# Tuning a minibinder for a Hyphomicrobium sugar transferase domain

The starting design is a 64-residue minibinder with a helix and three strands, set against a nucleotide-diphospho-sugar transferase domain-containing protein from Hyphomicrobium sp.

Target: MDQTTRLTSDDWIVVAWHTRDEKYTSLARRLGDQLSAFGAPHVMYDVDRGNRSWIQTIKAMKPVIVQRALDEHPGKIIILMDVDCHIHARLEPLVERVGTADLAINLMRKRKRGLTSGNCYVTTRVMGFNDTARTKALLQYWGRICRTSVDDGETEETLLAHAITEGPCNVHMVTVPAAYGGLETHDAPPRAAITHVSANAETHPAWKHFEQRIRIGFRKLSTL

Starting design: MSDDAPLTPEELDEFIEEMAKKGWEVIVFDPPPDDGDPVTDVLIVFQKKGTNKKILFFLAVLKK

The predicted pose of the binder on its target:
């Protein structure tokens, strides 16, 4: 983005999705109201869960929703967001963080009390996607492996990590800052712009796979 | 270095050098913008030379 050009509502869009039941429809309406209050352009996609489990619904839908958003909003930065996020400030600094990168990846740590490092994992609760060929290639691969995954131990988040680390595409990445990462209110930094109140508090098994790669790196560093 | 302690900048440089000796090239290096916290979370992505294989590290690093 040209540094002399200010960000406008034509340059980006928040994208969220929800199942059609009353609970998630209410969460989407509440999120939309909060986004409107802070001037964030947005679209909500409703989907039919059918007979799929929640994990299989997310795998079937989340990569497709992002690809659809890119197709419908060419040239825009997509901010993907779960409907159980809450908005407390303007989101333009997150959009500027994405900048010219392909992807703003959301990495979360499991924090022990008083510790700043440890296990981390990819989360898709807030992410940024730029409309580039590399982003689209990553999304096609991620979508493909999600569609073929029958194991509920594999989530869209672990499969995204796999797509990044094992897939054929290199993407330019920045991180989503903690203030925008959708942390739970008690974990969020002061004046966080995006926080999260889980509508479904299951721990994802996929943290173990990504965690193992990070721990292996730490062991090698610590032996040097 | 303990498993939970932040890296110094010198330890981070040593880590990058050791990975390079093993054939891993940095393809992404992204500290977030300075927010006044003395510790920053840095994303480093390595790619094994001549392959598609990548490793992501999300490390706590002391500023300076």
């Amino acid at each position: 983005m040209d540094q002399t050009t200010r960000l406008t509502s034509d340059d980006w869009i928040v994208v969220a999705w929800h199942t059609r039941d009353e609970k998630y429809t209410s969460l989407a309406r509440r999120l939309g109201d909060q986004l409107s209050a802070f001037g964030a352009p947005h679209v909500m996609y409703d989907v039919d869960r059918g007979n799929r489990s929640w994990i299989q619904t997310i795998k079937a839908m989340k990569p497709v929703i992002v690809q659809r958003a890119l197709d419908e909003h060419p040239g825009k930065i997509i901010i993907l967001m779960d409907v159980d996020c809450h908005i407390h400030a303007r989101l333009e600094p997150l959009v500027e963080r994405v900048g010219t990168a392909d992807l703003a990846i959301n990495l979360m740590r499991k924090r022990k009390r008083g510790l700043t490092s440890g296990n981390c994992y990819v989360t898709t609760r807030v992410m940024g996607f730029n409309d580039t060929a590399r982003t689209k290639a990553l999304l096609q691969y991620w979508g493909r492996i999600c569609r073929t995954s029958v194991d509920d131990g594999e989530t869209e988040e672990t499969l995204l990590a796999h797509a990044i680390t094992e897939g054929p595409c290199n993407v330019h990445m920045v991180t989503v800052p903690a203030a925008y990462g959708g942390l739970e209110t008690h974990d969020a930094p002061p004046r966080a712009a995006i926080t999260h109140v889980s509508a479904n508090a299951e721990t994802h098994p996929a943290w173990k796979h990504f965690e193992q790669r990070i721990r292996i790196g730490f062991r090698k560093l610590s032996t040097l | 270095m303990s498993d939970d302690a932040p890296l110094t900048p010198e330890e981070l440089d040593e880590f990058i050098e050791e990975m390079a000796k093993k054939g891993w090239e940095v393809i992404v290096f992204d500290p977030p913008p300075d927010d006044g916290d003395p510790v920053t979370d840095v994303l480093i992505v390595f790619q094994k030379k001549g392959t598609n294989k990548k490793i992501l590290f999300f490390l706590a690093v002391l500023k300076k």

Residues numbered above 64 belong to the target, and all others to the binder. The binder's strands supply most of the interface. D30 and D41 form salt bridges with R97 and R109, while L43, L56 and F58 rest on T175, I164 and the L107/C120 pair, respectively. K54 hydrogen-bonds to the target backbone around I164 to C169. All structures and binding outcomes here are computed, not measured.

## 1. E11K/K54R

Problem: Does binding survive E11K/K54R intact?

Solution: Yes, predicted binding is about unchanged. Arginine, another long cationic donor, keeps lysine's hydrogen bonds to the target's I164, G167, C169 and N170. Helix position 11 makes no lasting contact with either charge. The starting design remains the working design.

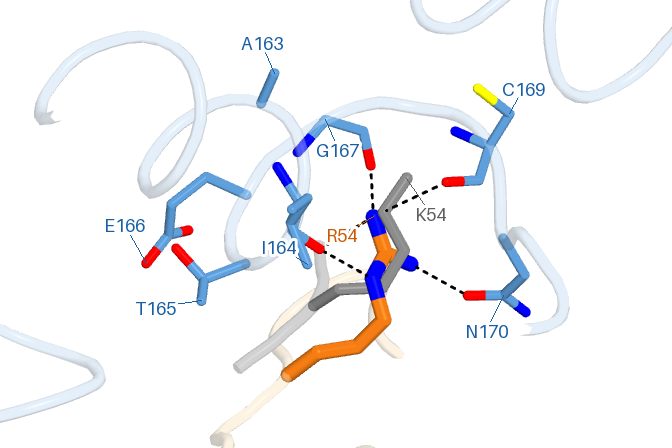
K54R near target I164, T165, G167, C169 and N170, with the old side chain gray, the new one orange and target residues blue. Here and below, any dashes link polar atoms that lie close in one sampled model; the text goes by what most predictions agree on, which may be fewer bonds.

## 2. L7M/F58A

Problem: With L7M/F58A, is the complex more or less stable?

Solution: Less stable, by prediction. Alanine on strand 3 still reaches L107 and C120, but the binder shifts, gaining contacts with R109 while loosening around T165, G167 and T175. Loop position 7 stays off the target, so the missing ring is the likelier cause.

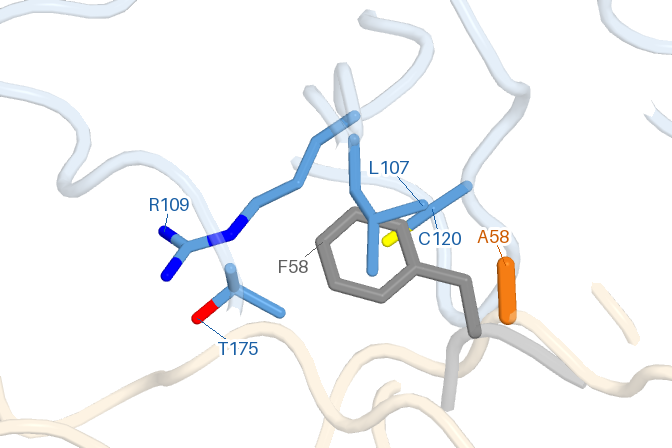
F58A near target L107, R109, C120 and T175.

## 3. M1F/V45F

Problem: Is the M1F/V45F variant worse at binding than the working design?

Solution: Yes, it is predicted to be far worse. V45, on strand 2, only grazes M173. Phenylalanine presses on both M173 and I164, the binder moves, and K54 loses its bond to I164. With position 1 making no stable contact, crowding at 45 is a plausible explanation.

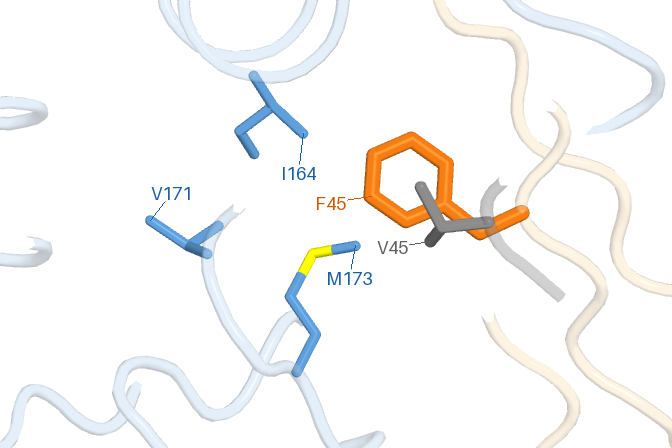
V45F near target I164, V171 and M173.

## 4. L43F

Problem: Does binding hold up under L43F?

Solution: Yes, it is expected to stay level. Leucine on strand 2 touches T175, and the larger ring adds I105, L107 and M173 as the binder repositions. This hydrophobic patch apparently accepts bulk without rewarding it, and L43 stays.

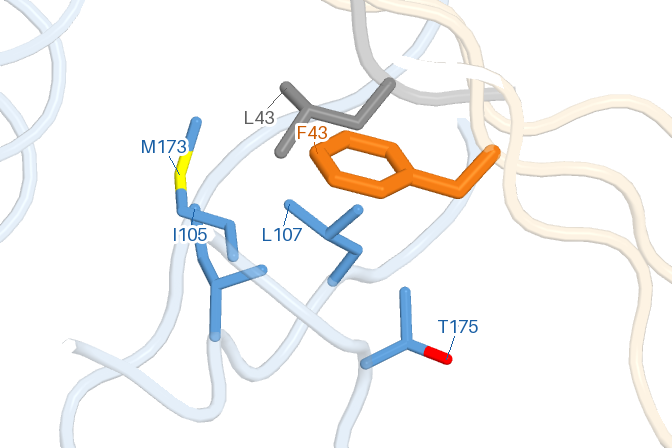
L43F near target I105, L107, M173 and T175.

## 5. E14I/V28Q

Problem: Does E14I/V28Q make the complex more or less stable?

Solution: More stable in the model, and both substitutions enter the working design. Valine on strand 1 just brushes V171 and M173. In a shifted pose, glutamine lies against H172 and M173 and hydrogen-bonds to the M173 backbone. An amide plausibly suits this exposed strand, though I14, without steady target contact, could contribute indirectly.

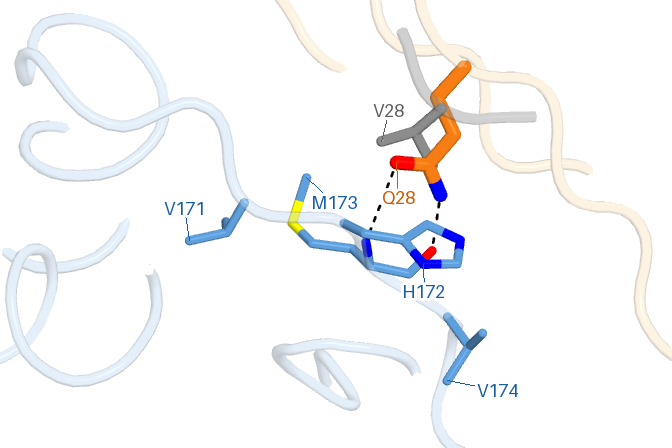
V28Q near target V171, H172, M173 and V174.

## 6. I55V/F57R

Problem: Does the I55V/F57R variant bind worse than the working design?

Solution: No, predicted binding is better, and both are carried forward. On strand 3, F57 rests on S117 and G118. Arginine keeps the G118 contact and adds a hydrogen bond to the S117 backbone, which a phenyl ring cannot offer. Position 55 skims T165 either way. Binder D4, F15 and F58 also gain contacts, so the benefit may be spread out.

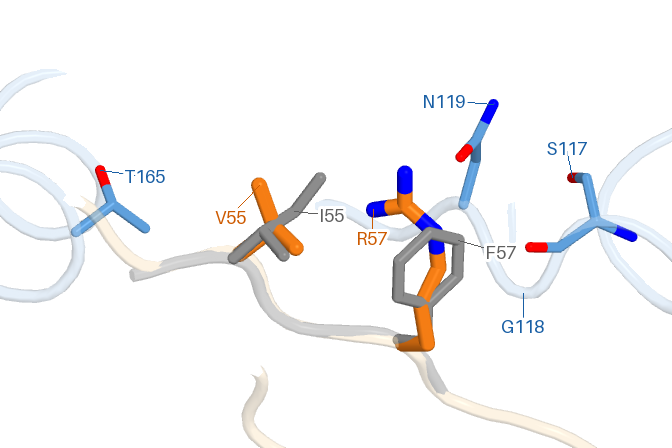
F57R and I55V near target S117, G118, N119 and T165.

## 7. F15Y/D30N

Problem: Does binding come through F15Y/D30N intact?

Solution: Yes, computed binding is comparable, and the working design stands. Tyrosine on the helix adds a hydrogen bond to the S117 backbone. Neutral N30 gives up the R97 salt bridge and the V174 and T175 contacts, bonding to the M173 backbone instead. Either the effects offset each other or both are small.

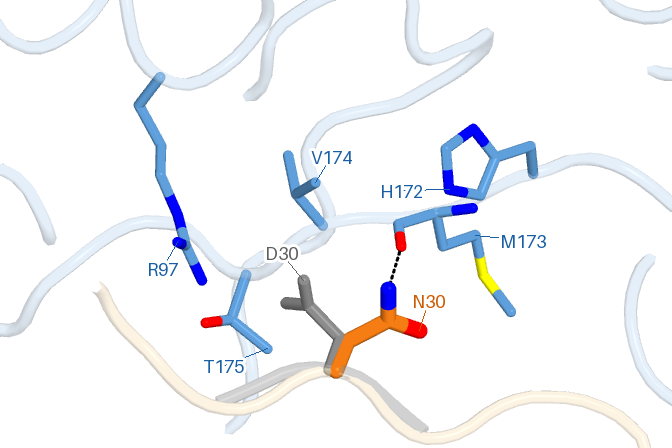
D30N near target R97, M173, V174 and T175.

## 8. I27V/N52D

Problem: Is the complex more or less stable with I27V/N52D?

Solution: About equally stable, as modelled, so neither is adopted. In the loop, aspartate lacks asparagine's amide donor and loses the bond to the G167 backbone. V27 drops a faint contact with N170. Neither interaction appears essential.

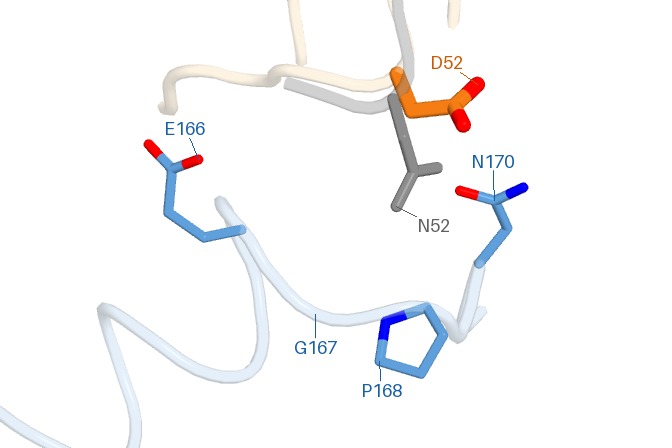
N52D near target E166, G167, P168 and N170.

## 9. Q47W

Problem: Is Q47W worse at binding than the working design?

Solution: No, it is predicted to be equivalent. Q47, on strand 2, now only grazes N170, and tryptophan finds no lasting partner, although K54 regains its bond to I164. Q47 stays.

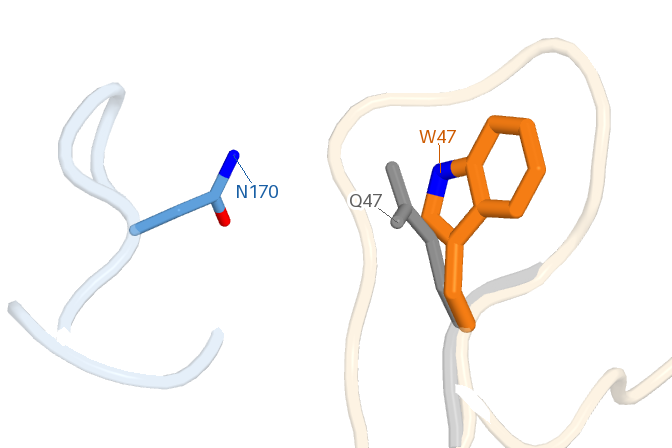
Q47W near target N170.

## 10. L56Q/L59Q

Problem: Does binding survive L56Q/L59Q?

Solution: No, predicted binding weakens sharply, and the model cannot place the binder reliably. In the working design these strand 3 leucines lie against M173 and G118, respectively. Polar amides may spoil that packing or the binder's own fold, and the pair does not reveal which position matters more.

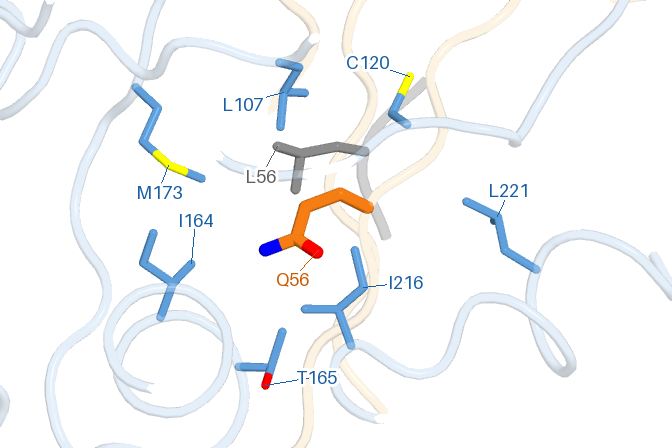
L56Q near target L107, C120, I164, T165 and M173.

## 11. P32N

Problem: If P32N goes in, is the complex more or less stable?

Solution: More stable, by prediction, and N32 joins the working design. The loop proline scarcely reaches R97, whereas asparagine hydrogen-bonds to both R97 and T175. This lone substitution earns the credit, probably because its amide can both accept and donate hydrogen bonds.

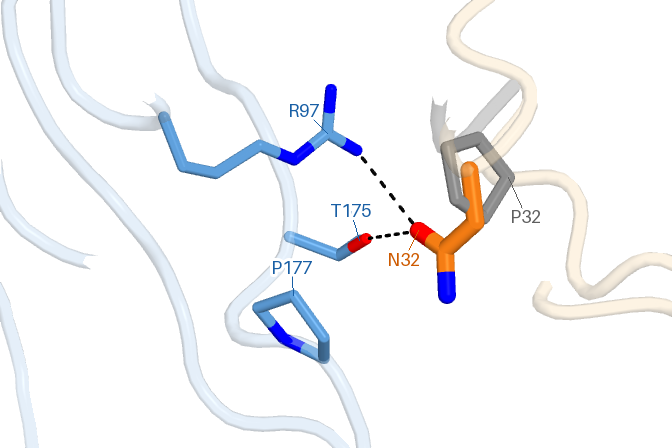
P32N near target R97, T175 and P177.

## 12. D3L/E11Q

Problem: Is D3L/E11Q a worse binder than the working design?

Solution: Yes, it is computed to be worse. Neither D3 nor position 11 has a steady target contact. L3 brushes T116 to G118, while neighbouring D4 loses its backbone partners R113 and G114. Leucine may draw the binder's N-terminal loop out of place.

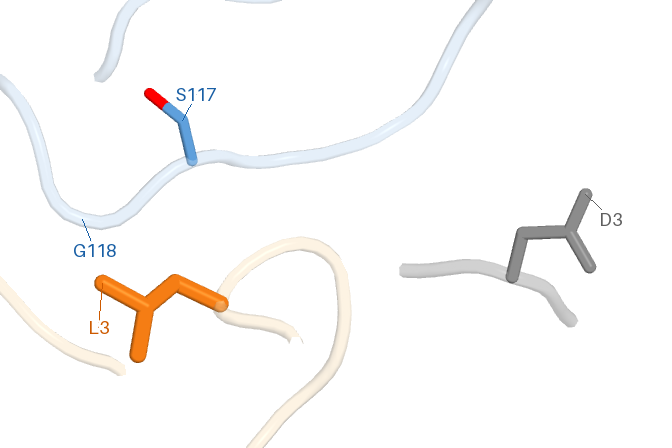
D3L near target S117 and G118, with the old binder superimposed on the new pose.

## 13. L7Q/Q28W

Problem: Does L7Q/Q28W leave binding intact?

Solution: No, it is predicted to weaken. Tryptophan keeps the H172 contact and M173 bond but lacks glutamine's additional bond to the V171 backbone. Q7 turns a light touch on T116 into a hydrogen bond, yet D4 releases R113 and G114. Either substitution could be responsible.

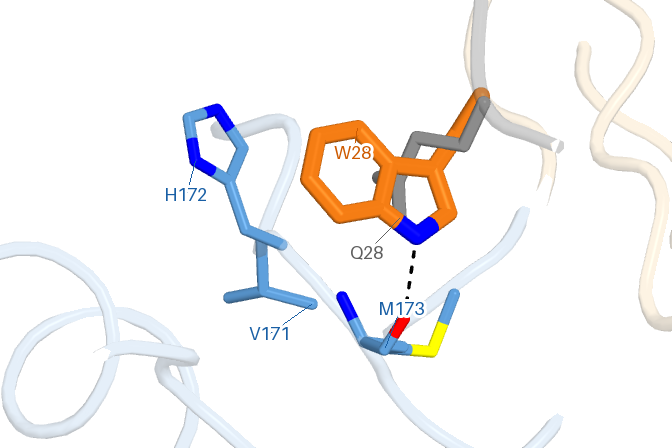
Q28W near target V171, H172 and M173.

## 14. V42T/I44V

Problem: Does V42T/I44V raise or lower the stability of the complex?

Solution: Neither, as modelled stability is about equal. These strand 2 positions have no steady target contact before or after, and both keep their branched shape. The working design is unchanged.

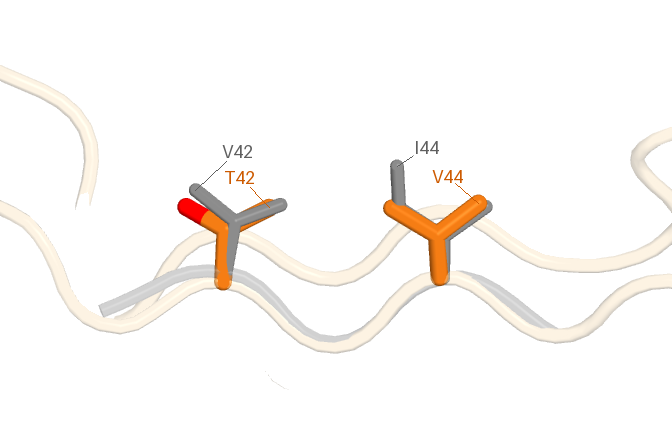
V42T and I44V, with no target residue close enough to draw.

## 15. N32E/F58M

Problem: Is the N32E/F58M variant worse than the working design?

Solution: No, its predicted binding is equivalent, and it is not adopted. E32 loses the R97 bond but keeps the one to T175 and meets P177. M58 loses T175 but still covers L107, R109 and C120, suggesting that a long hydrophobic chain can replace the ring.

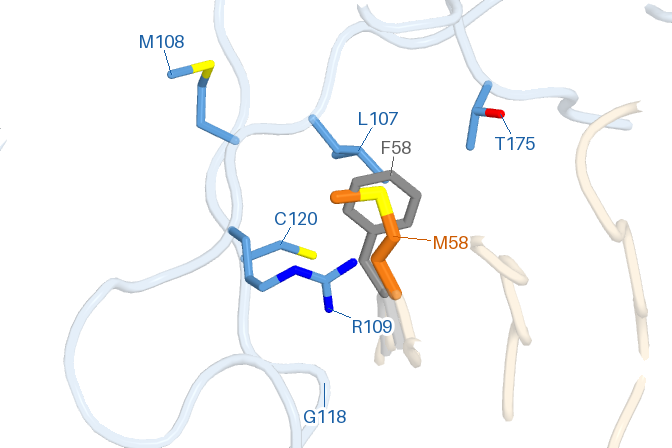
F58M near target L107, R109, G118, C120 and T175.

## 16. N52L

Problem: Does binding withstand N52L?

Solution: No, predicted binding falls steeply. Leucine loses the G167 bond and finds no replacement, the binder shifts, and D4 loses its bonds to R113, G114 and L115. The N52D variant also lacks the G167 bond, so that loss alone is an unlikely explanation. This loop may need a small polar residue to hold its shape.

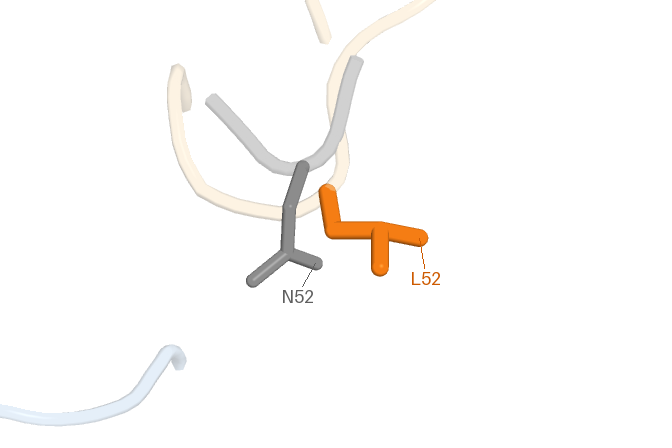
N52L, with the old binder superimposed on the new pose and no target residue close enough to draw.

## 17. L7F/L43Y

Problem: With L7F/L43Y, is the complex more or less stable?

Solution: Much less stable, by prediction. Y43 extends leucine's T175 contact to L107 and M173, and F7 only skims L115. D4 loses its bonds to R113 and G114, and F15 leaves S117. Since L43F is tolerated in the starting design, the tyrosine hydroxyl or the ring at 7 is a likelier cause than bulk at 43.

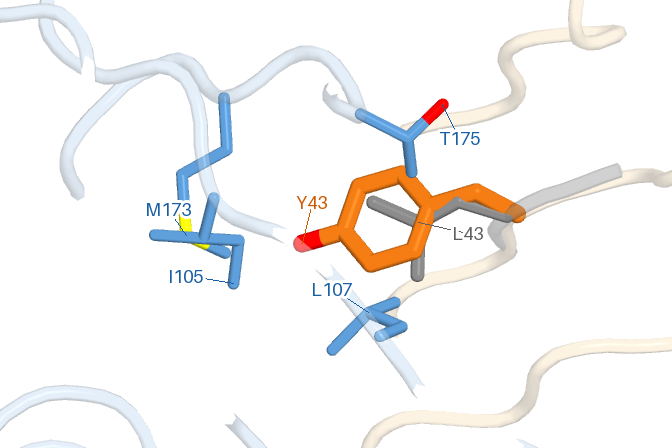
L43Y near target I105, L107, M173 and T175.

## 18. Q28L/A60E

Problem: Does Q28L/A60E bind worse than the working design?

Solution: Yes, it is expected to be worse. Leucine touches M173 but cannot reproduce glutamine's bonds to the V171 and M173 backbone. E60, on strand 3, leans more firmly than alanine on R109 and L115 without forming a salt bridge, and D4 lets go of R113 and G114. Both substitutions may contribute.

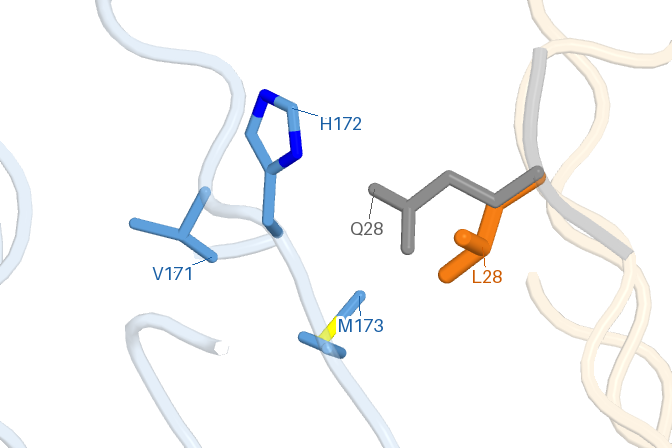
Q28L near target V171, H172 and M173.

## What this target wants

The best design is variant 11, which carries E14I/V28Q/P32N/I55V/F57R. It is predicted to bind far better than the start, with a confidently modelled interface.

Final design: MSDDAPLTPEELDIFIEEMAKKGWEVIQFDPNPDDGDPVTDVLIVFQKKGTNKKVLRFLAVLKK

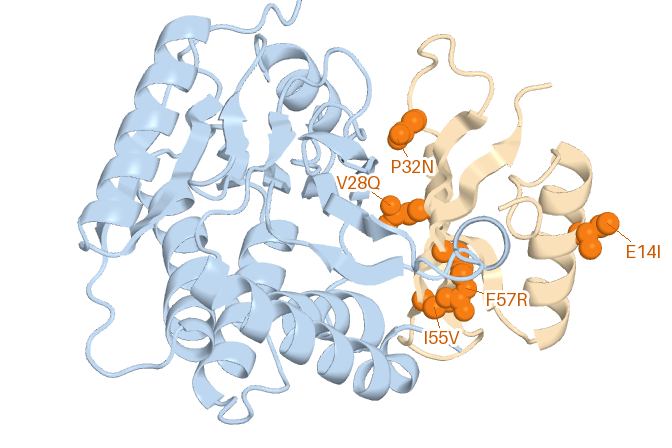
The final complex, with the target pale blue, the binder pale orange and side chains that differ from the start as orange spheres.

The predictions favor a hydrophobic centre with hydrogen bonds around it. On the binder, that means leucine at 43 and 56 and phenylalanine or methionine at 58, facing the target's L107, C120, I164 and T175, with L59 beside G118. Around these, they favor glutamine at 28 for the V171 and M173 backbone, asparagine at 32 for R97 and T175, arginine at 57 near G118, and a long basic residue at 54. D30 and D41 pair with target arginines, although the D30 salt bridge appears replaceable. D4 holds the target's R113 to T116 segment, and several variants with weaker predicted binding loosen that grip.

The predictions argue against leucine at 52 and, on the evidence of paired substitutions, against a ring at 45, alanine at 58, glutamines at both 56 and 59, hydrophobic residues at 28 and changes that unsettle the N-terminal loop.